Q: The target is an HTH hxlR-type domain-containing protein from Micromonosporaceae: MSVLATPVPAREYDSCPVTRAVHRLGEKWTLLVIMLLGKRPHRYNELHRGIEGISQRILTRTVRLLEADGLVSRTVHPTVPPQVEYRLTPAGESLLVPLNALAGWAVEHY

The starting binder is a nanobody of 119 residues: QVQLVESGGGLVQAGGTLKLSCAASGSLDDMLYVAWYRQAPGKQRELVASIFLTGIINYADSVKGRFTISKDNAENTLYLRMNSLKPEDTAVYYCKATRFRGDRLESYWGQGTQVTVSS

In silico complex, binder last:
Amino acid sequence: MSVLATPVPAREYDSCPVTRAVHRLGEKWTLLVIMLLGKRPHRYNELHRGIEGISQRILTRTVRLLEADGLVSRTVHPTVPPQVEYRLTPAGESLLVPLNALAGWAVEHY
Amino acid sequence: QVQLVESGGGLVQAGGTLKLSCAASGSLDDMLYVAWYRQAPGKQRELVASIFLTGIINYADSVKGRFTISKDNAENTLYLRMNSLKPEDTAVYYCKATRFRGDRLESYWGQGTQVTVSS
Repeated sequence: MSVLATPVPAREYDSCPVTRAVHRLGEKWTLLVIMLLGKRPHRYNELHRGIEGISQRILTRTVRLLEADGLVSRTVHPTVPPQVEYRLTPAGESLLVPLNALAGWAVEHY
Repeated sequence: QVQLVESGGGLVQAGGTLKLSCAASGSLDDMLYVAWYRQAPGKQRELVASIFLTGIINYADSVKGRFTISKDNAENTLYLRMNSLKPEDTAVYYCKATRFRGDRLESYWGQGTQVTVSS
């Protein structure tokens, strides 16, 4: 939803980078995954254990979406079995500052 | 269920130093948010300093450069070192910790500790 002083056409509203960012950050588990990866890189099972109540299906979808957005990368270590590690990209790391500011505001007002 | 107990408050002269402690009955390492708040008589409770899960630290403008927040994950204790104290810092100081439980935020508060700064 636009808060601009002048009307924003619906077509431009849907393509707005701010609207896209708000949509992504509003997805249920995205914040926790980003914040855990901001602390350190995690293997898949570490993320699953670190987020109480998340299903494996939802976690897998969340990391795939974040990877597709360029916010998370995965590294496959050539062990047997292969070890997959997730980490924030530089773009994902840059998101931590506004996210922590928003989280701080939220814990104060909600 | 996490219990938080503050200590280290007291009476101190302006310009002095105090160190507050907040002992937690559980792990602070996994908290989304740990923080110190304060409430002066007749005023609303305000954030003093916070540490997020990512390690990012924030301070209220009124305390920047004078106060330092830290935590010891091995001892499950949150600290606030307060230097160059002013009478305006007089308040009850509260410890807060917040974590996700499922898709909800769950917050825990301490009972508070009184800090009084005499001029």

How does it sit on the target?

A: It has no reliably predicted position, so its residues have no known contacts to start from. All structures and changes in binding here are computed, not measured. Numbering runs sequentially along each chain, without an antibody scheme, and each candidate is compared with the parent sequence, the best design so far.

Q: Is binding impaired by L32S/I56F, in the binder's CDR1 and CDR2 loops?

A: Yes, it is predicted to be impaired. One substitution removes a hydrophobic side chain and the other enlarges one, but with no dependable pose, contacts cannot explain the loss.

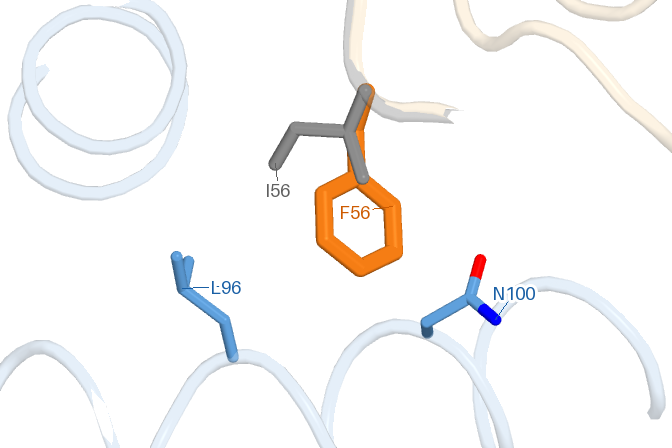
I56F near target Leu96 and Asn100, with the old binder laid onto the new pose, the old side chain gray, the new one orange and target residues blue. In every panel, a dashed line is a polar contact in that particular model; only those that persist from model to model count as bonds in the text.

Q: Does D29F, in CDR1, make this a weaker binder?

A: Yes, a weaker one in the prediction, and still without a settled position. Trading a negative charge for an aromatic ring may remove a useful polar group.

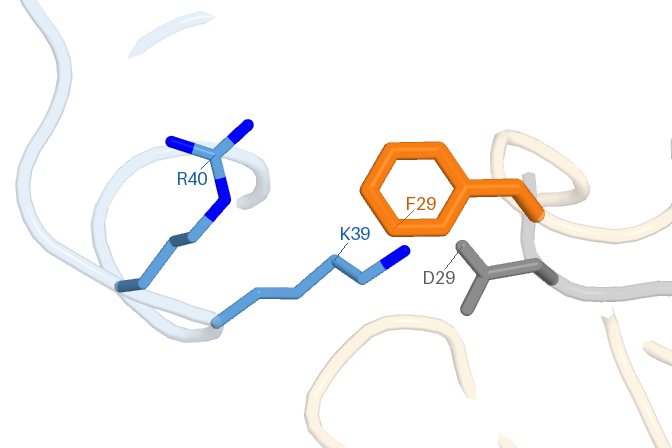
D29F with target Lys39 and Arg40.

Q: Assess whether I56F alone damages binding.

A: It doesn't; predicted binding is about the same, and the parent sequence stays. Binder Phe56 rests against target Asn100, but that contact apparently offers too little by itself.

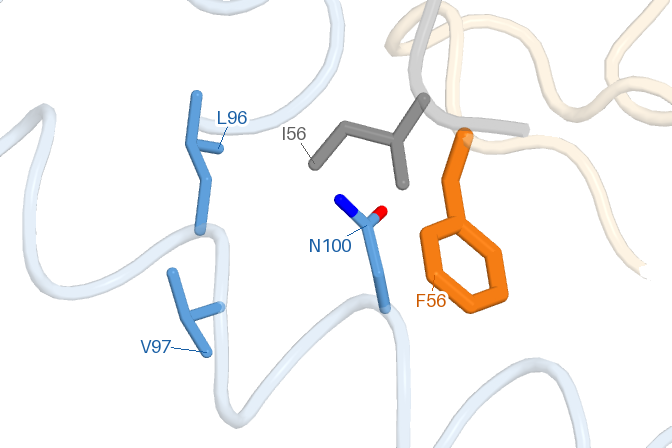
I56F with target Leu96, Val97 and Asn100.

Q: Is binding impaired by R101Y/D103R, in CDR3?

A: Yes, modelled binding is impaired. The pair adds a ring, moves a positive charge and removes a negative one. No trustworthy pose shows which change matters.

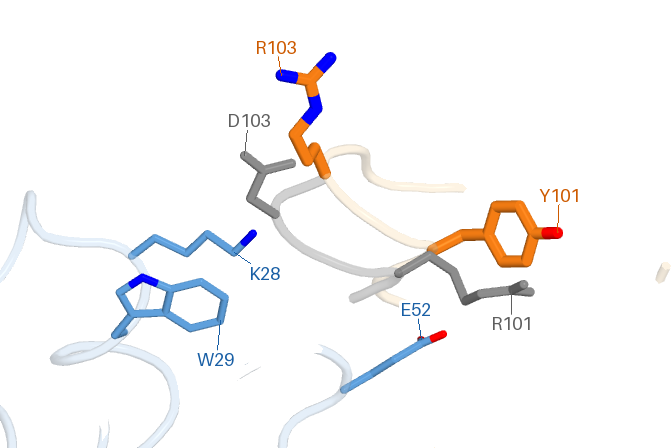
R101Y/D103R with target Lys28, Trp29 and Glu52.

Q: Can you tell me whether R101L makes the binder weaker?

A: Not weaker, just roughly equivalent in the prediction, so it is not adopted. Placement remains uncertain, but the charge of binder Arg101 seems dispensable in this sequence.

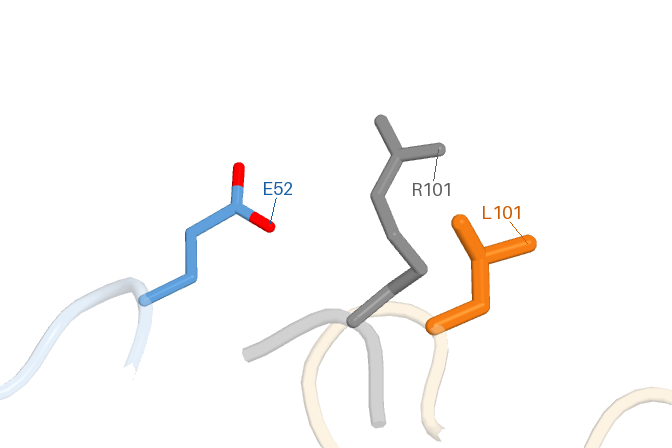
R101L with target Glu52.

Q: Assess whether L105P, further along CDR3, damages binding.

A: It does; computed binding suffers. Proline restricts the backbone and lacks an amide hydrogen, so it may distort the loop, though there is no reliable complex to confirm that.

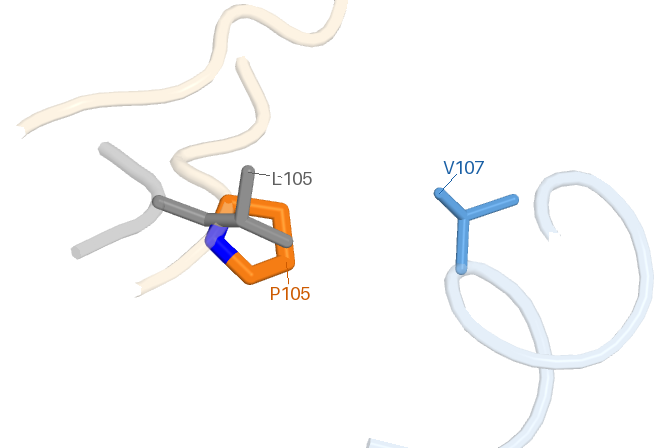
L105P with target Val107.

Q: Is binding impaired by L32M/L105K?

A: Yes, it is expected to be. Methionine keeps the CDR1 site hydrophobic, while lysine puts a charge in CDR3. With the pose unresolved, either leucine could be the one that is missed.

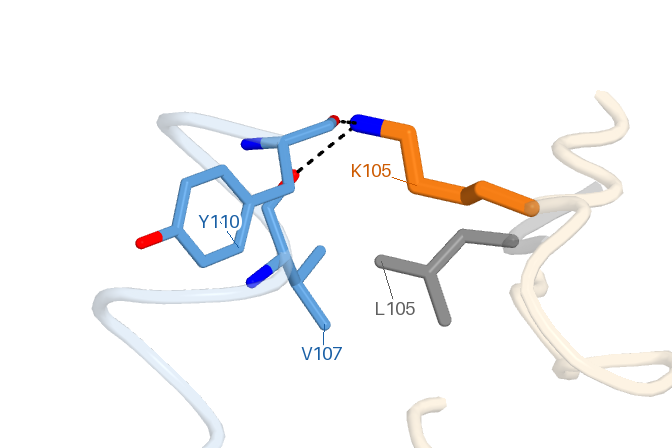
L105K near target Val107 and Tyr110, with the old binder laid onto the new pose.

Q: Would L32G/Y33E make this a weaker binder?

A: Yes, it is predicted to be weaker. CDR1 loses neighbouring bulky side chains and gains flexibility and charge. Lost packing surface is a plausible cause, but no contacts can be assigned.

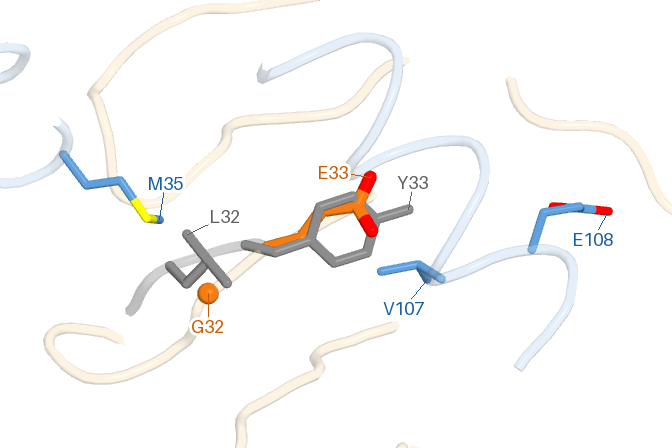
L32G/Y33E with target Met35, Val107 and Glu108.

Q: Assess whether L53K, in CDR2, damages binding.

A: It does; modelled binding suffers. The binder still finds no clear position, so it is only an inference that this site prefers a nonpolar side chain to a charged one.

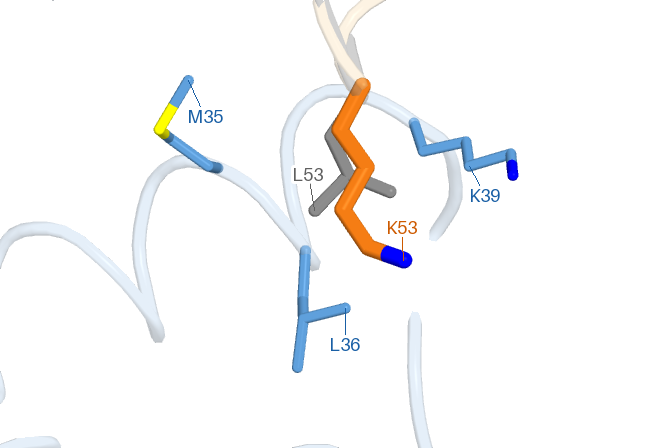
L53K with target Met35, Leu36 and Lys39.

Q: Is binding impaired by I56A?

A: No, predicted binding is roughly preserved, without a firm pose or a change of parent sequence. Since both alanine and phenylalanine make little difference, size at binder position 56 seems unimportant in this background.

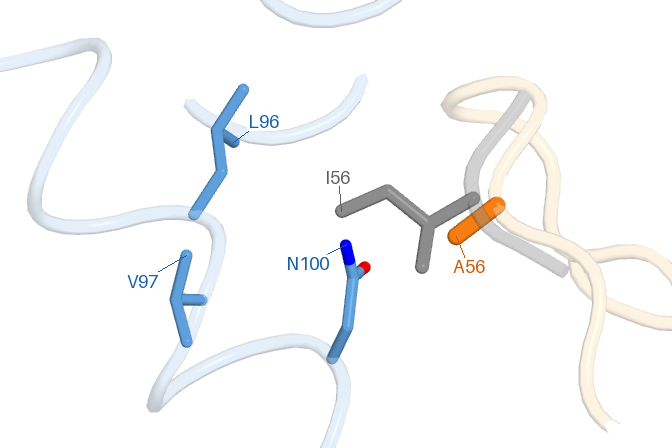
I56A with target Leu96, Val97 and Asn100.

Q: Does L32R by itself weaken the binder?

A: Yes, it is computed to be weaker, and its placement stays undefined. Every candidate replacing binder Leu32 fares worse, which suggests leucine suits the site, although only this one isolates the position.

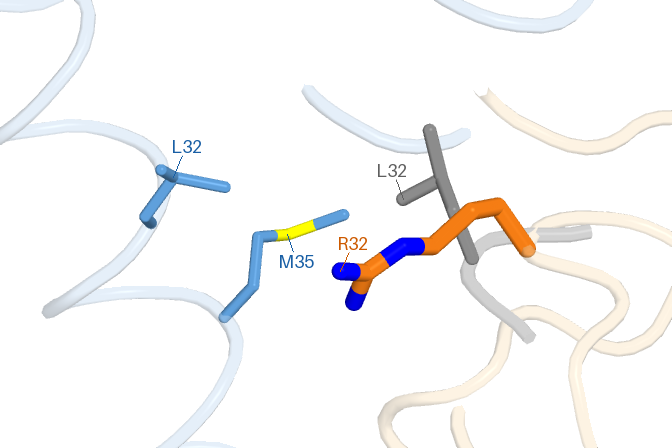
Binder substitution L32R with the target's own Leu32 and Met35.

Q: Assess whether L53H damages binding.

A: It does; predicted binding suffers. Histidine and lysine are both more polar than leucine, so both results fit a hydrophobic preference at binder position 53, though neither supplies contacts as evidence.

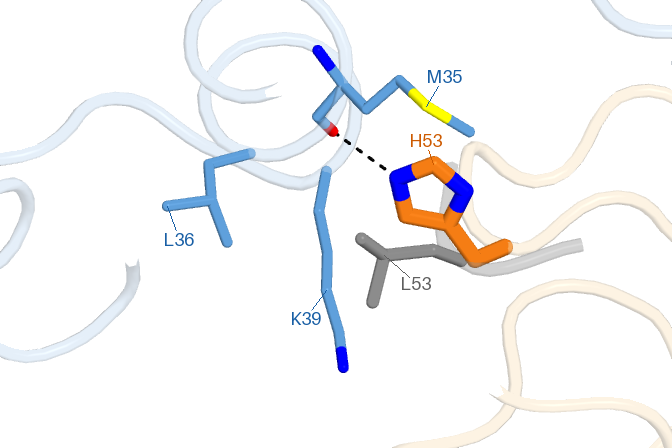
L53H with target Met35, Leu36 and Lys39.

Q: Is binding impaired by F52Y, next door in CDR2?

A: Yes, impaired in the prediction. Tyrosine adds only a hydroxyl, which can be costly to bury without a partner. The pose is too uncertain to establish that here.

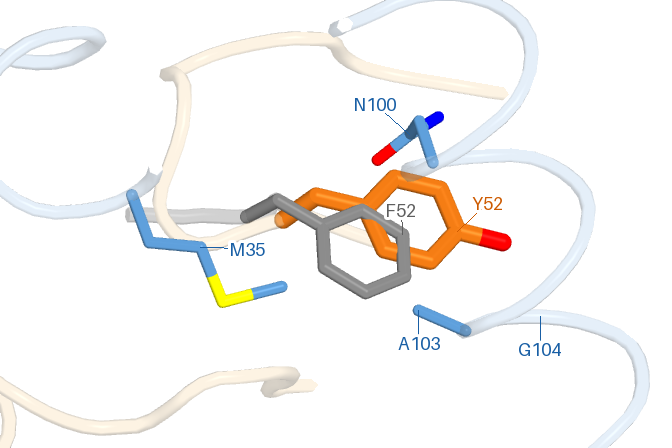
F52Y with target Met35, Asn100, Ala103 and Gly104.

Q: Would T54I, also in CDR2, give a weaker binder?

A: Yes, a weaker one is expected, again with no definite placement. Isoleucine keeps threonine's branching but is larger and lacks the hydroxyl, so the site may favor something small or polar.

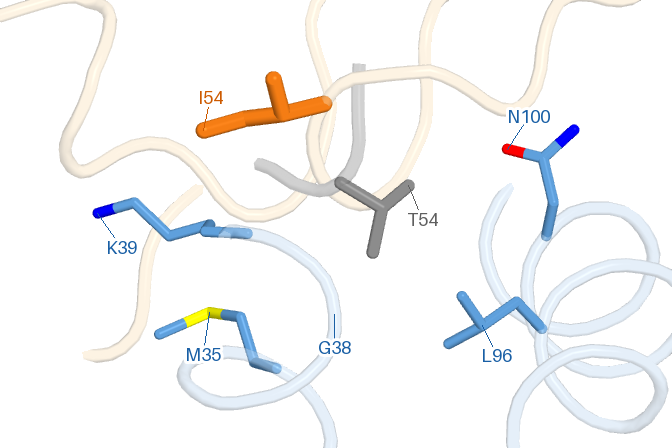
T54I with target Met35, Gly38, Leu96 and Asn100.

Q: Assess whether T54D damages binding.

A: It doesn't; predicted binding improves, and this candidate becomes the parent sequence. Binder Asp54 lies against target Met35, Gly38 and Leu96 and hydrogen-bonds to Asn100, all in helices. A short side chain that accepts a hydrogen bond may help locate CDR2 there, which would also fit the result with isoleucine, whose side chain cannot.

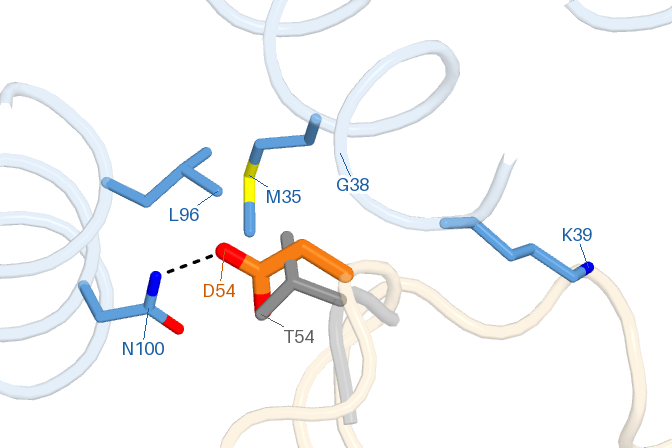
T54D with target Met35, Gly38, Leu96 and Asn100.

Q: Is binding impaired by adding G55R/I56F?

A: Beforehand, binder Gly55 has no consistent target contact and Ile56 leans on target Asn100. Predicted binding is not impaired at all; it is greatly enhanced, and both substitutions join T54D in the parent sequence.

Binder Arg55 forms a salt bridge with target Glu93, hydrogen-bonds to the Gly38 backbone and lies along Leu96. Binder Phe56 covers target Leu96, Val97 and Asn100. The pose also shifts: binder Asp29 gains a salt bridge with target Arg40, binder Met31 a backbone hydrogen bond to target Lys39, and binder Phe52 trades target Gly104 for Leu99. Binder Tyr37 loses its hydrogen bond to target Glu108, and binder Leu53 leaves target Leu36.

A polar anchor beside broader hydrophobic packing probably explains the gain. I56F alone changes little in the starting sequence, but neither substitution is isolated alongside Asp54, so the credit belongs to the pair.

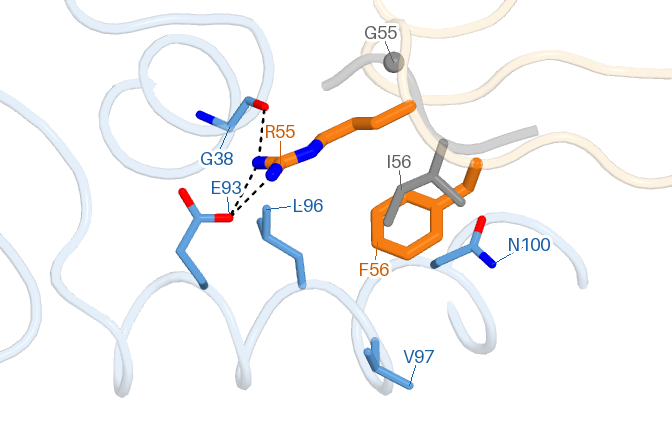
G55R/I56F with target Gly38, Glu93, Leu96, Val97 and Asn100.

Q: Does R55L/R101F make this a weaker binder?

A: In the parent sequence, Arg55 engages target Gly38, Glu93 and Leu96, while Arg101 only grazes target Glu52. The candidate is predicted to be weaker and is set aside. Binder Leu55 merely brushes target Gly38 and Leu96, and binder Phe101 remains marginal at target Glu52. Losing the salt bridge and hydrogen bond is the likely cause, though the substitutions are not separated.

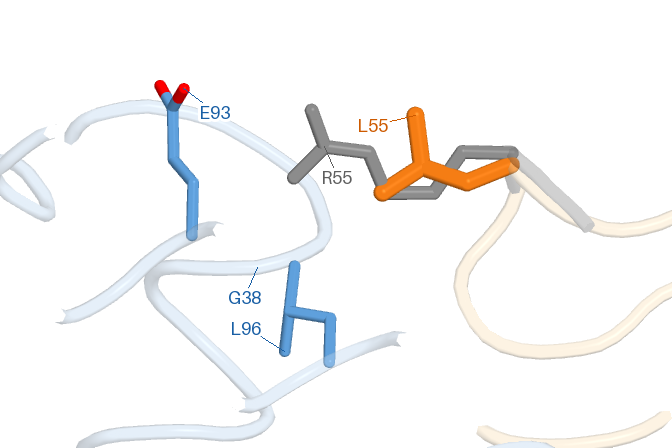
R55L with target Gly38, Glu93 and Leu96.

Q: Assess whether F100V, in CDR3, damages binding.

A: Binder Phe100 sits against target Leu32 and Met35. Computed binding is about stable with valine, and the parent sequence keeps phenylalanine. Binder Val100 meets target Leu32, Leu36 and Ile51. Binder Leu32, Asp103 and Leu105 gain contacts with target Lys39, Trp29 and Leu32, respectively, while binder Asp29 loses its salt bridge to target Arg40 and binder Tyr33 leaves target Val107. These gains and losses may cancel.

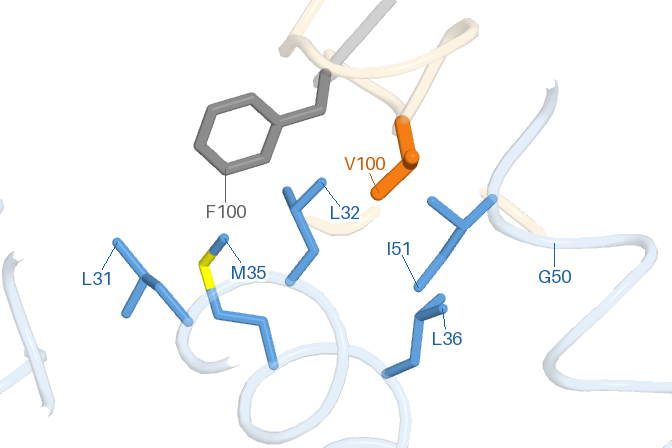
F100V with target Leu32, Met35, Leu36 and Ile51.

Q: Is binding impaired by R101L in the present parent sequence?

A: Binder Arg101 has only its glancing contact with target Glu52. Predicted binding is enhanced, and the substitution is kept. Binder Leu101 scarcely reaches target Leu32 and Glu52, so its own contacts do not explain the gain.

Elsewhere, binder Leu32 meets target Lys39, and binder Tyr37 regains its hydrogen bond to target Glu108. Binder Met31, Phe52 and Phe100 lose their respective contacts with target Lys39, Leu99 and Leu32. The benefit may come from an indirect adjustment of the fit. Since R101L makes little difference in the starting sequence, it appears to depend on the altered CDR2.

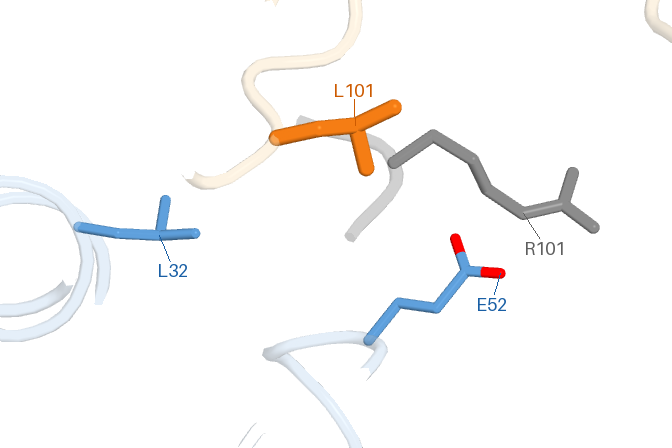
R101L with target Leu32 and Glu52.

Q: Which design is best overall?

A: The one carrying T54D/G55R/I56F/R101L, which has a confidently modelled interface and is predicted to bind far better than the start.

Its sequence is: QVQLVESGGGLVQAGGTLKLSCAASGSLDDMLYVAWYRQAPGKQRELVASIFLDRFINYADSVKGRFTISKDNAENTLYLRMNSLKPEDTAVYYCKATRFLGDRLESYWGQGTQVTVSS

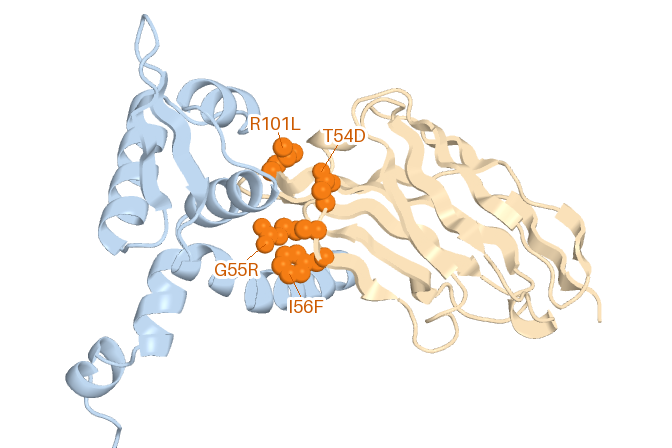
The whole final complex, with the target pale blue, the binder pale orange and side chains that differ from the start as orange spheres.

Q: What does this target want from a binder?

A: The predictions favor a CDR2 that combines polar anchors with hydrophobic packing on the target's helices. Binder Arg55 reaches target Glu93 and the Gly38 backbone, while binder Phe56 covers target Leu96 and Asn100. Binder Phe52 rests on target Met35, Asn100 and Ala103, and binder Leu53 on target Met35 and Lys39. Aspartate is favored at binder position 54, although its initial contacts are not among those of the final interface.

In CDR1, the modelled fit uses an acid, Asp29, against target Lys39 and Arg40, a leucine at 32 against target Met35 and Lys39, and an aromatic Tyr33 against target Val107. Framework Tyr37 hydrogen-bonds to target Glu108. In CDR3, Lys96 bonds to the target's Val107 backbone, Phe100 meets target Met35 and Ala103, Asp103 touches target Lys28, and Leu105 lies on target Ala106 and Val107. Binder position 100 tolerates valine, and 101 favors leucine over arginine once CDR2 is anchored.

The predictions disfavor lysine or histidine at binder position 53, tyrosine at 52, isoleucine at 54, phenylalanine at 29, arginine at 32, proline at 105 and, probably, giving up Arg55. Most of those warnings come from candidates without a dependable pose, so their structural reasons remain inferences.